# Mutations in a nanobody against a Schistosoma U2A' domain protein

The target was the U2A'/phosphoprotein 32 family A C-terminal domain-containing protein from Schistosoma, possibly a single domain of it.

Target sequence: MFYLLHRENQIGSLEEIKKLSNLQCLRTVILTDNPVYDVKDYRLEVRVCLVNLRRLDKDIYTMEENEEADELAIQRMQPT

Starting nanobody, numbered sequentially along the chain: EVQLVESGGGLVQAGGSLRLSCVASGITISNNLLAWYRQPPGNERDWVATILSRRTGYADSVKGRFTVSRDNAKNTLYLQMNSLEPEDTATYYCWDNPINIWGQGTLVTVSS

In silico complex, binder last:
Amino acid sequence: MFYLLHRENQIGSLEEIKKLSNLQCLRTVILTDNPVYDVKDYRLEVRVCLVNLRRLDKDIYTMEENEEADELAIQRMQPT
Amino acid sequence: EVQLVESGGGLVQAGGSLRLSCVASGITISNNLLAWYRQPPGNERDWVATILSRRTGYADSVKGRFTVSRDNAKNTLYLQMNSLEPEDTATYYCWDNPINIWGQGTLVTVSS
């Protein structure tokens, strides 16, 4: 099952993406028409926000991308 | 209704051990980023441990003494606490990152 967001055109921050994390069945999201598409390390950052996501835009996350995102998510738990 | 319920807290002497449990209902916690936090009396809530997939992370103050684990069949998060010190005295909370919910906490008191 997947959920599609491409028509918003106003999603500009990862904070807004994080709000989707409570959708436990969300596996696919399309964000190419939103300003958040231009965020540095876009694919990695979206996967960190949405830990159950399998596909972003046209591309399924690779195992390497998933492992990198999971490692980063845990590293970010450390206090700075 | 989505709930996390912690249990297993209590009074223990320094050097002792406790195992905390966090039972989830209304959600499935497998594959979620889950964490334990603690709030010492009169202080802010501090991160303790995190589990995501097969990866774990620990605060430096608990490394080697605490172990976080998950039993997906029981929808339960655990924290095994060994070699407890008085400084570990706190209310311990579990947290589910994707849903952004907290349990109500379980009090751990470590006496010298």

All structures and binding outcomes reported here were computed rather than measured.

## Trial 1: Y58S

Y58S gave a binder predicted to be as tight as the starting baseline. Tyr58 in CDR2 had only grazed target Gln78, and serine formed a backbone hydrogen bond to it. The ring therefore seemed to contribute little, and the baseline was kept.

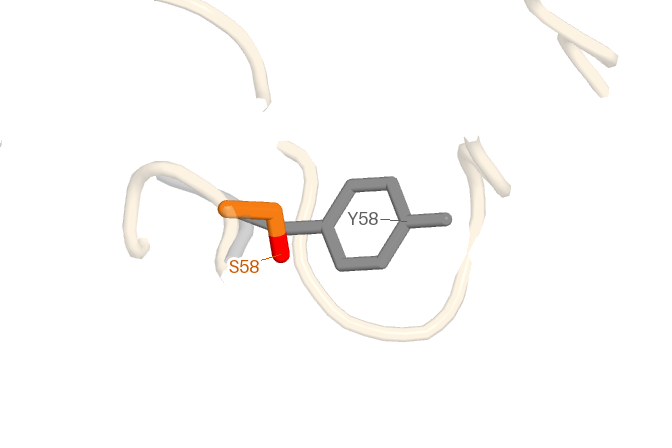
Y58S, with no target residue near enough to draw; close-ups show old side chains in gray, new ones in orange and target residues in blue. These views use one predicted model apiece and draw its polar contacts as dashes; the text follows the consensus of the predictions, so the two can differ.

## Trial 2: P98N

Upon P98N, the complex was predicted to form far more readily, and this became the baseline. Asn98 in CDR3 kept proline's backbone hydrogen bonds to target Ser21 and Asn22 but not its packing on Ser21. Binder Leu52 gained packing on target Val51, while binder Ile99 lost it on target Gln24. These shifts did not readily explain so large a gain, though removing proline's ring may have let the loop settle better.

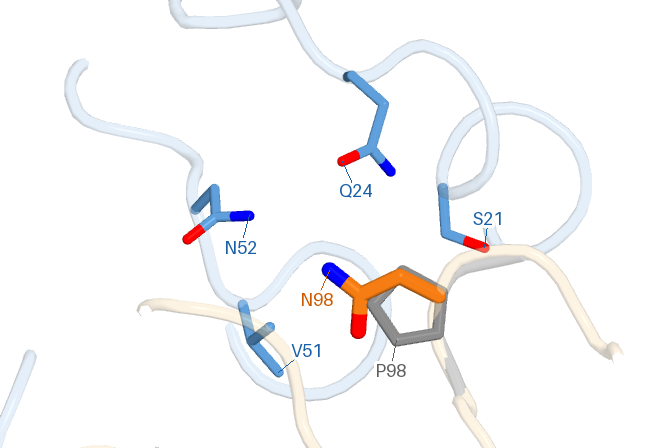
P98N with target Ser21, Gln24, Val51 and Asn52.

## Trial 3: N32L/N98H

N32L/N98H was predicted to bind more loosely than the baseline and was dropped. Leucine at CDR1 position 32 could not reproduce asparagine's hydrogen bond to target Asn52. His98 packed on target Ser21 and Gln24 but lost the backbone pairing with Asn22. Either loss could have been responsible.

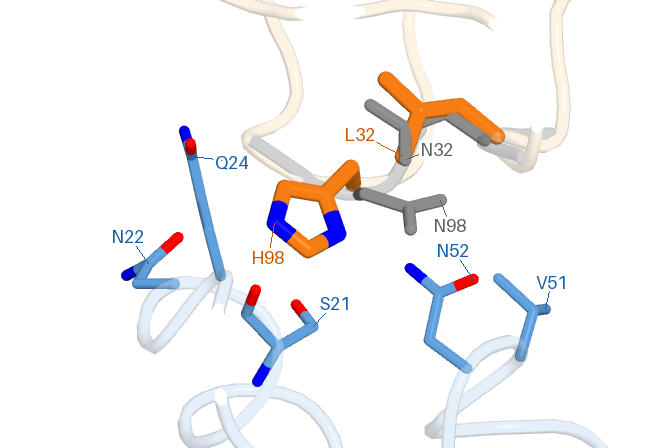
N32L/N98H with target Ser21, Asn22, Gln24, Val51 and Asn52.

## Trial 4: N31H/R55K/T56S/N98V

N31H/R55K/T56S/N98V gave a looser predicted binder and was discarded. Binder positions 31 and 56 remained marginal, and Lys55 in CDR2 gained salt bridges to target Glu67 and Glu71. However, Val98 lost the backbone pairing with target Asn22, and binder Ile99 stopped packing there. The weakened CDR3 contact may have outweighed the new charge pairs.

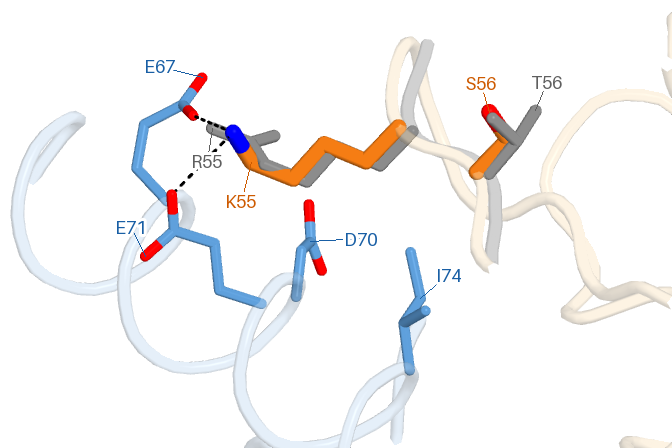
R55K/T56S with target Glu67, Asp70, Glu71 and Ile74.

## Trial 5: T28Q/N32R/N97Q/N98F

With T28Q/N32R/N97Q/N98F, the modelled complex formed far less readily, so the baseline stood. Gln28 made no stable contact, Arg32 gave up the hydrogen bond to target Asn52, and Gln97 gave up that to target Lys18. Phe98 packed on target Ser21, Leu23 and Gln24 but lost the backbone bonds to Ser21 and Asn22. Added packing apparently could not replace this polar network.

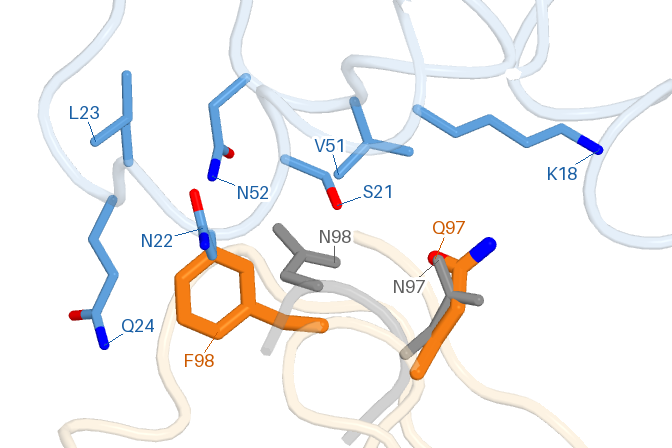
N97Q/N98F with target Lys18, Ser21, Asn22, Leu23 and Gln24.

## Trial 6: S30G/S53K/R55L/Y58F

S30G/S53K/R55L/Y58F was predicted to bind more tightly and became the baseline. In CDR2, Lys53 replaced a glancing contact with a salt bridge to target Asp70 and a hydrogen bond to the Val51 backbone, despite the nearby positive charge of Arg47. Leu55 kept arginine's packing on target Asp70 and Glu71 and added the hydrophobic Ile74.

Gly30 and Phe58 contributed little direct contact, while binder Thr28 gained a backbone hydrogen bond to target Gln24. Positions 53 and 55 were plausible sources of the gain, but neither was isolated.

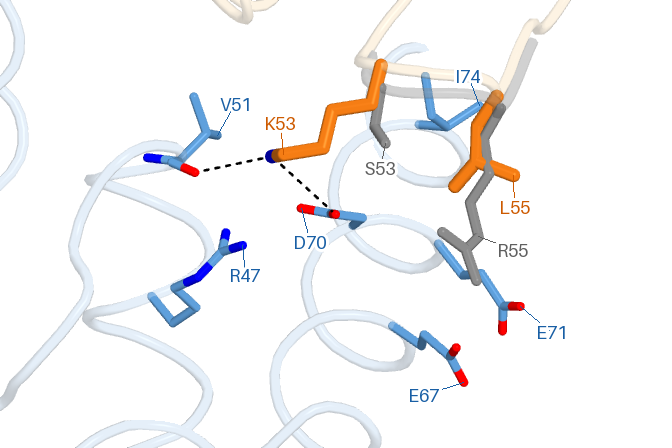
S53K/R55L with target Arg47, Val51, Asp70, Glu71 and Ile74.

## Trial 7: T28S

T28S left predicted binding about level, and the baseline was retained. Serine preserved the hydrogen bond to target Gln24, as expected for a contact made through the binder's backbone.

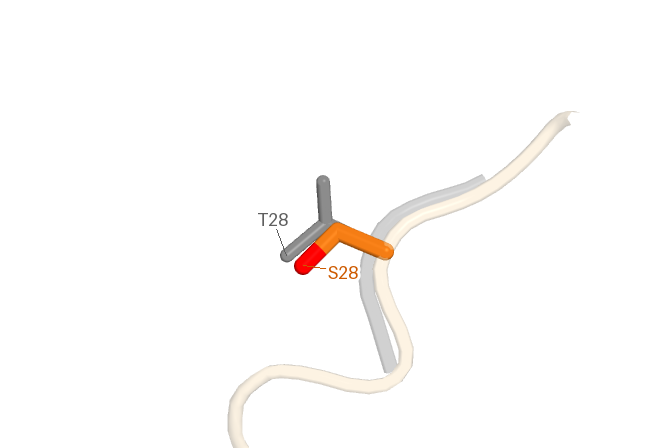
T28S, with no target residue near enough to draw.

## Trial 8: I27E/T28R/L33M/F58Y

Upon I27E/T28R/L33M/F58Y, the complex was predicted to form about as readily, and the baseline stayed. In CDR1, Glu27 gained a hydrogen bond to target Gln24, Arg28 kept the backbone bond there, and Met33 added target Ile74 to leucine's packing on Ala73 and Met77. Tyr58 formed a backbone hydrogen bond to target Gln78. The extra contacts brought no net benefit.

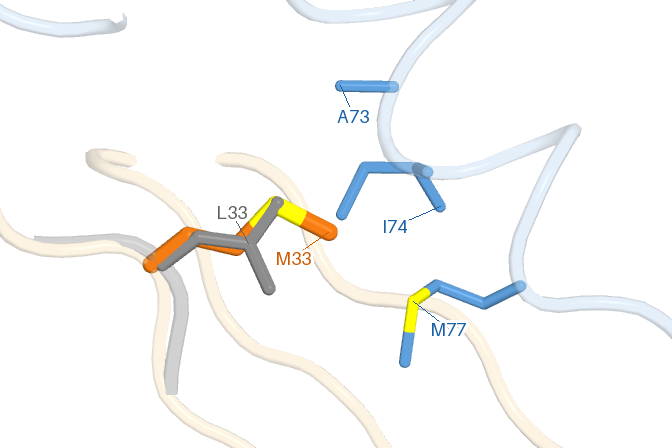
L33M with target Ala73, Ile74 and Met77.

## Trial 9: T28L/K53N

T28L/K53N was computed to be on par with the baseline and was not adopted. Leu28 merely brushed target Gln24. Asn53 exchanged lysine's salt bridge for a hydrogen bond to target Asp70, losing the bond to Val51 but avoiding the like charge of Arg47. Binder Arg54 also gained a salt bridge to target Glu67. A neutral hydrogen-bond donor thus seemed adequate at position 53.

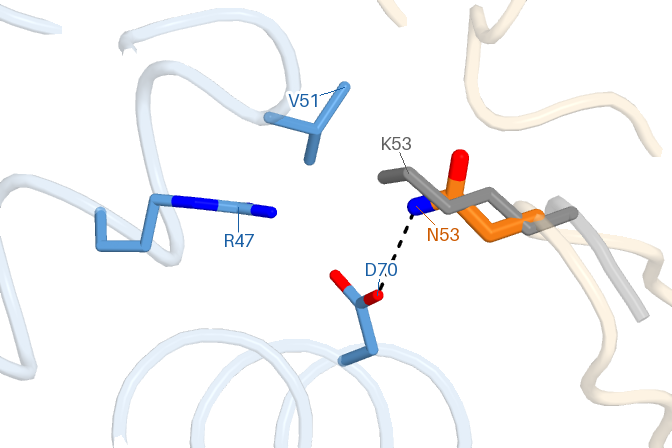
K53N with target Arg47, Val51 and Asp70.

## Trial 10: T50P

T50P gave a far looser predicted binder and was rejected. Proline packed on target Ile74 and Met77 as threonine had, but binder framework residue Tyr37 lost its contact with Met77. Proline lacks a backbone NH and may have distorted the strand supporting this hydrophobic surface.

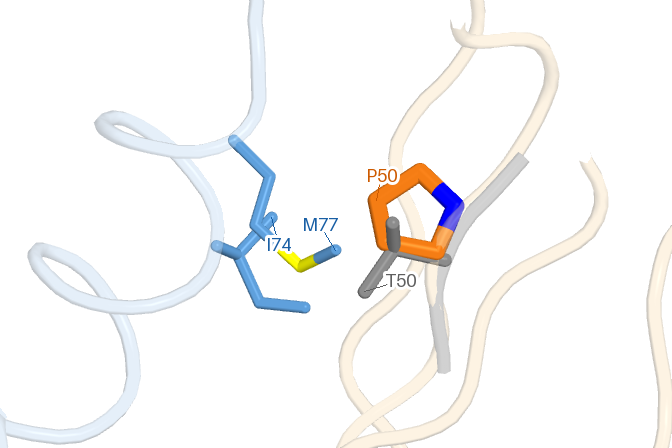
T50P with target Ile74 and Met77.

## Trial 11: N98Q/I99M

Upon N98Q/I99M, the complex was predicted to form more readily, making this the new baseline. Gln98 kept the backbone bonds to target Ser21 and Asn22, packed on Val51, and added hydrogen bonds to the backbones of Cys49 and Val51. Its extra methylene probably brought the amide within reach, although binder Lys53 lost its own bond to target Val51. Met99 extended isoleucine's packing from target Asn22 to Gln24, so either mutation may have helped.

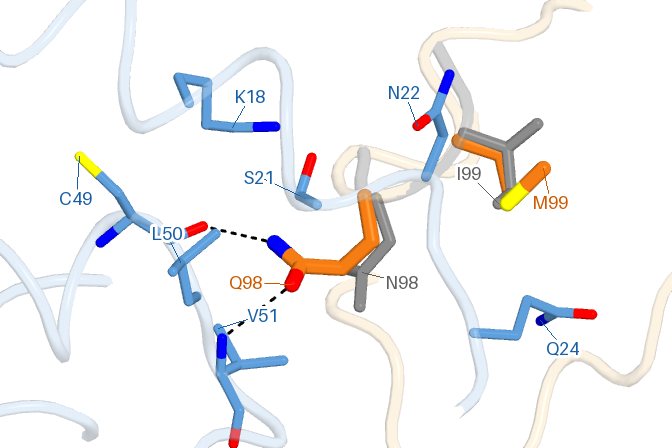
N98Q/I99M with target Ser21, Asn22, Gln24, Cys49 and Val51.

## Trial 12: L52Y/G57M

L52Y/G57M was predicted to bind far more loosely and was dropped. In CDR2, Tyr52 gained hydrogen bonds to target Arg47, Asp70 and the Val51 backbone but lost leucine's packing on Ile74. Met57 packed on target Ile74 and Gln78, where glycine had made little contact. However, binder Tyr37 and Trp47 both lost target Met77, and binder Gln98 lost its bond to target Cys49. The added bulk may have pushed the target off the framework.

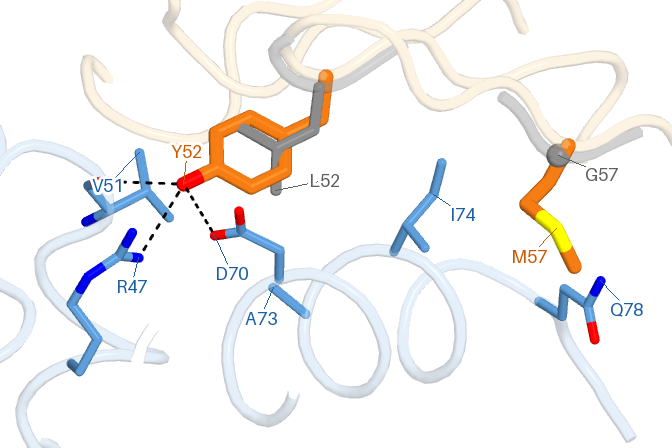
L52Y/G57M with target Arg47, Val51, Asp70, Ile74 and Gln78.

## Trial 13: K53G/F58Y/Q98P/M99Y

K53G/F58Y/Q98P/M99Y gave a much looser modelled binder and was not kept. Gly53 abandoned the salt bridge to target Asp70. Pro98 retained the backbone bonds to target Ser21 and Asn22 but had no amide for Cys49 and Val51, and binder Asn97 lost its bond to target Lys18. New hydrogen bonds from Tyr58 to target Gln78 and Tyr99 to target Asn22 evidently did not compensate.

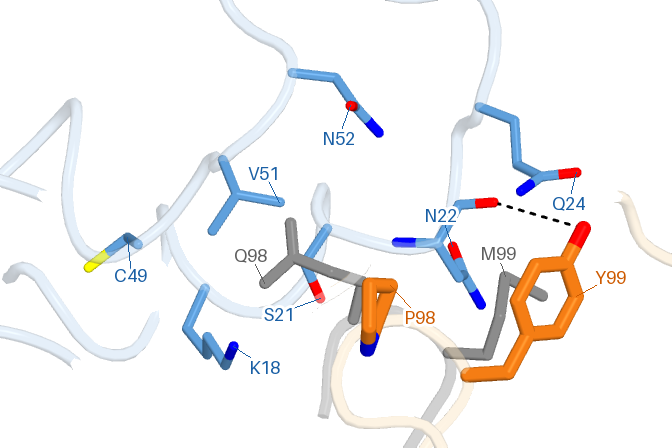
Q98P/M99Y with target Ser21, Asn22, Gln24, Cys49 and Val51.

## Trial 14: I51L

With I51L, the complex was predicted to form about as readily, and the baseline stood. Both isomers at this CDR2 position only skimmed target Ile74, so the swap changed little at the interface.

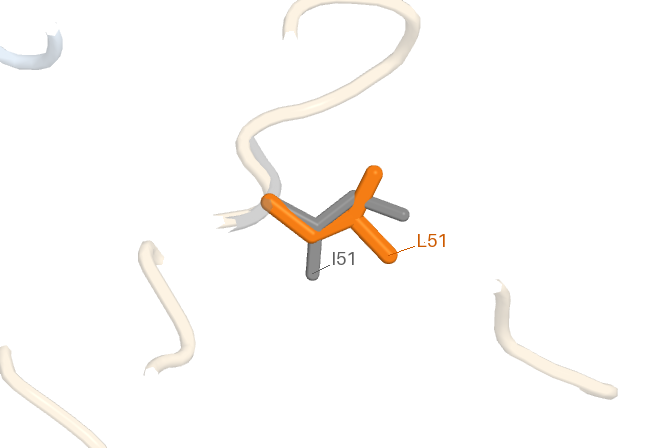
I51L, with no target residue near enough to draw.

## Trial 15: N32E/A35Q/F58N/N97H

N32E/A35Q/F58N/N97H was computed to bind far more loosely and was discarded. Glu32 bonded to target Gln24 instead of Asn52, Asn58 had no stable contact, and His97 left target Lys18 to pack on Met77. Gln35, like alanine, only grazed target Met77, which lost contact with binder Tyr37 and Trp47. Binder Leu33 also lost target Ala73. Larger side chains at 35 and 97 may have crowded the methionine's site.

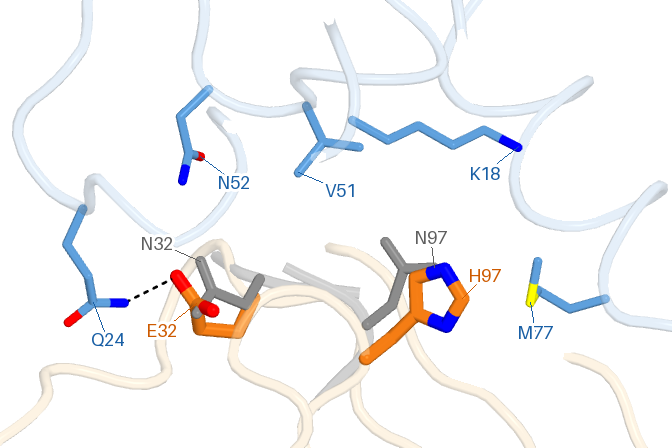
N32E/N97H with target Lys18, Gln24, Asn52 and Met77.

## Trial 16: T28L

T28L alone gave a binder predicted to be about as tight as the baseline, which was retained. The backbone hydrogen bond to target Gln24 persisted, again suggesting that this side chain mattered little.

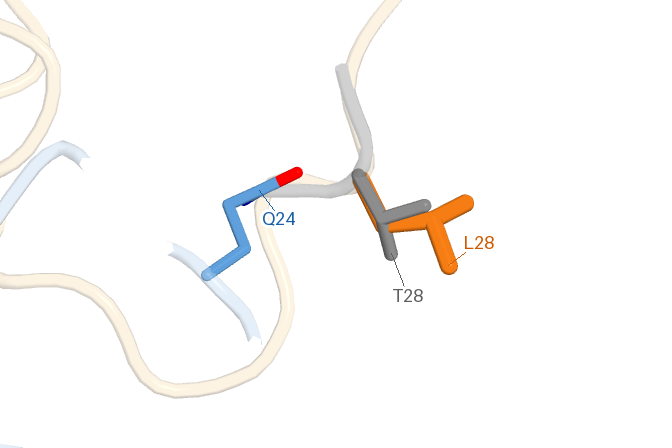
T28L with target Gln24.

## Trial 17: T28D/K53G/Q98V/M99Y

Upon T28D/K53G/Q98V/M99Y, the modelled complex formed far less readily, and the variant was dropped. Asp28 kept the backbone bond to target Gln24, and Tyr99 hydrogen-bonded to that residue but no longer packed on Asn22. Gly53 lost target Asp70, while the short, nonpolar Val98 made none of glutamine's hydrogen bonds. These losses probably dominated, alongside reduced packing on target Ala73 and Ile74.

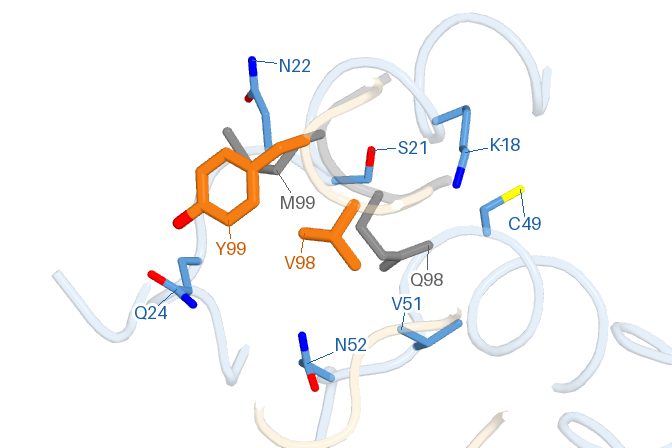
Q98V/M99Y with target Ser21, Asn22, Gln24, Cys49 and Val51.

## Trial 18: I27L/N31T/N32E/T50D

I27L/N31T/N32E/T50D was predicted to bind far more loosely and was rejected. The variant could not be placed reliably on the target, so its contacts were unknown. It replaced the asparagine that had bonded to target Asn52 and put a charge where Thr50 had packed on target Ile74 and Met77. Burying aspartate there would be costly, but that explanation remained untested.

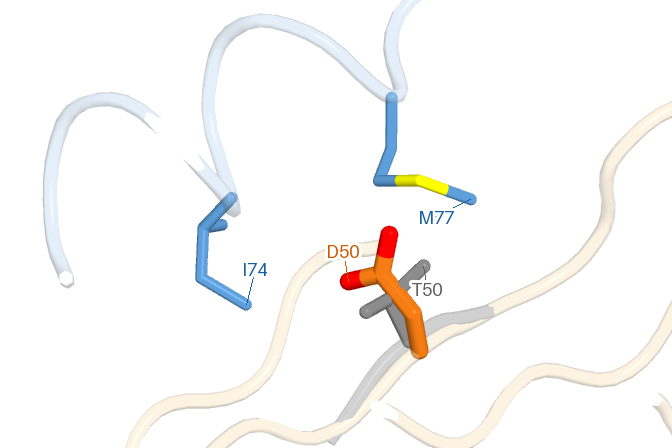
T50D, laid onto the baseline's pose, with target Ile74 and Met77.

## Trial 19: I27L

I27L alone gave about the same predicted binding, and the baseline was kept. Leucine touched target Gln24 more lightly than isoleucine had, at no evident cost. It was therefore unlikely to explain the preceding result by itself.

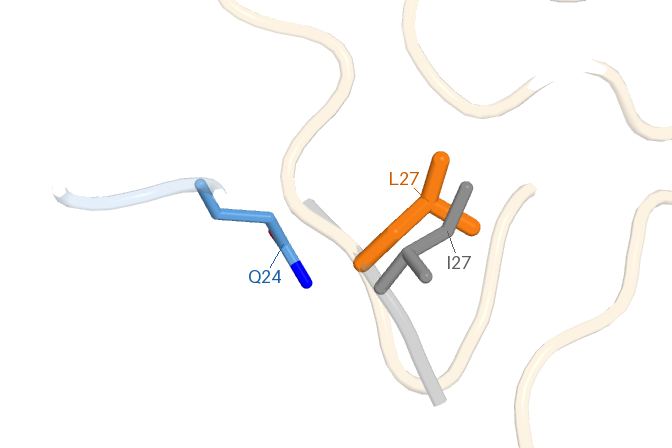
I27L with target Gln24.

## Final design and target preferences

The best design came from trial 11 and carried S30G/S53K/R55L/Y58F/P98Q/I99M. It was predicted to bind far more tightly than the starting nanobody, with a confidently modelled interface.

Final sequence: EVQLVESGGGLVQAGGSLRLSCVASGITIGNNLLAWYRQPPGNERDWVATILKRLTGFADSVKGRFTVSRDNAKNTLYLQMNSLEPEDTATYYCWDNQMNIWGQGTLVTVSS

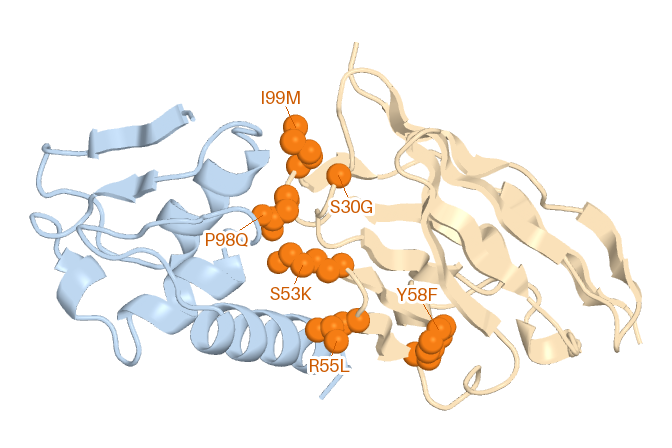
The final complex, with the target in pale blue, the binder in pale orange and side chains differing from the start as orange spheres.

The predictions favored a close hydrophobic fit around target Ala73, Ile74 and Met77, supplied by binder Leu33, Tyr37, Trp47, Thr50, Leu52, Leu55 and Trp95. Proline at 50 was disfavored, and every variant that lost the contact between binder Tyr37 and target Met77 fared far worse. Added bulk at 52 and 57, or a charge at 50, appeared risky, though these were tested only in combination.

In CDR3, the predictions favored an amide at 98 with its backbone bonded to target Ser21 and Asn22. Glutamine, which also reached target Cys49 and Val51, did best, in combination with Met99. They also favored keeping binder Asn97 against target Lys18, binder Asn32 against target Asn52, and lysine or asparagine rather than glycine at 53 against target Asp70, although none was isolated. Binder positions 27, 28, 51 and 58 tolerated substitution, and extra contacts at the edges did not make up for disturbing the central ones.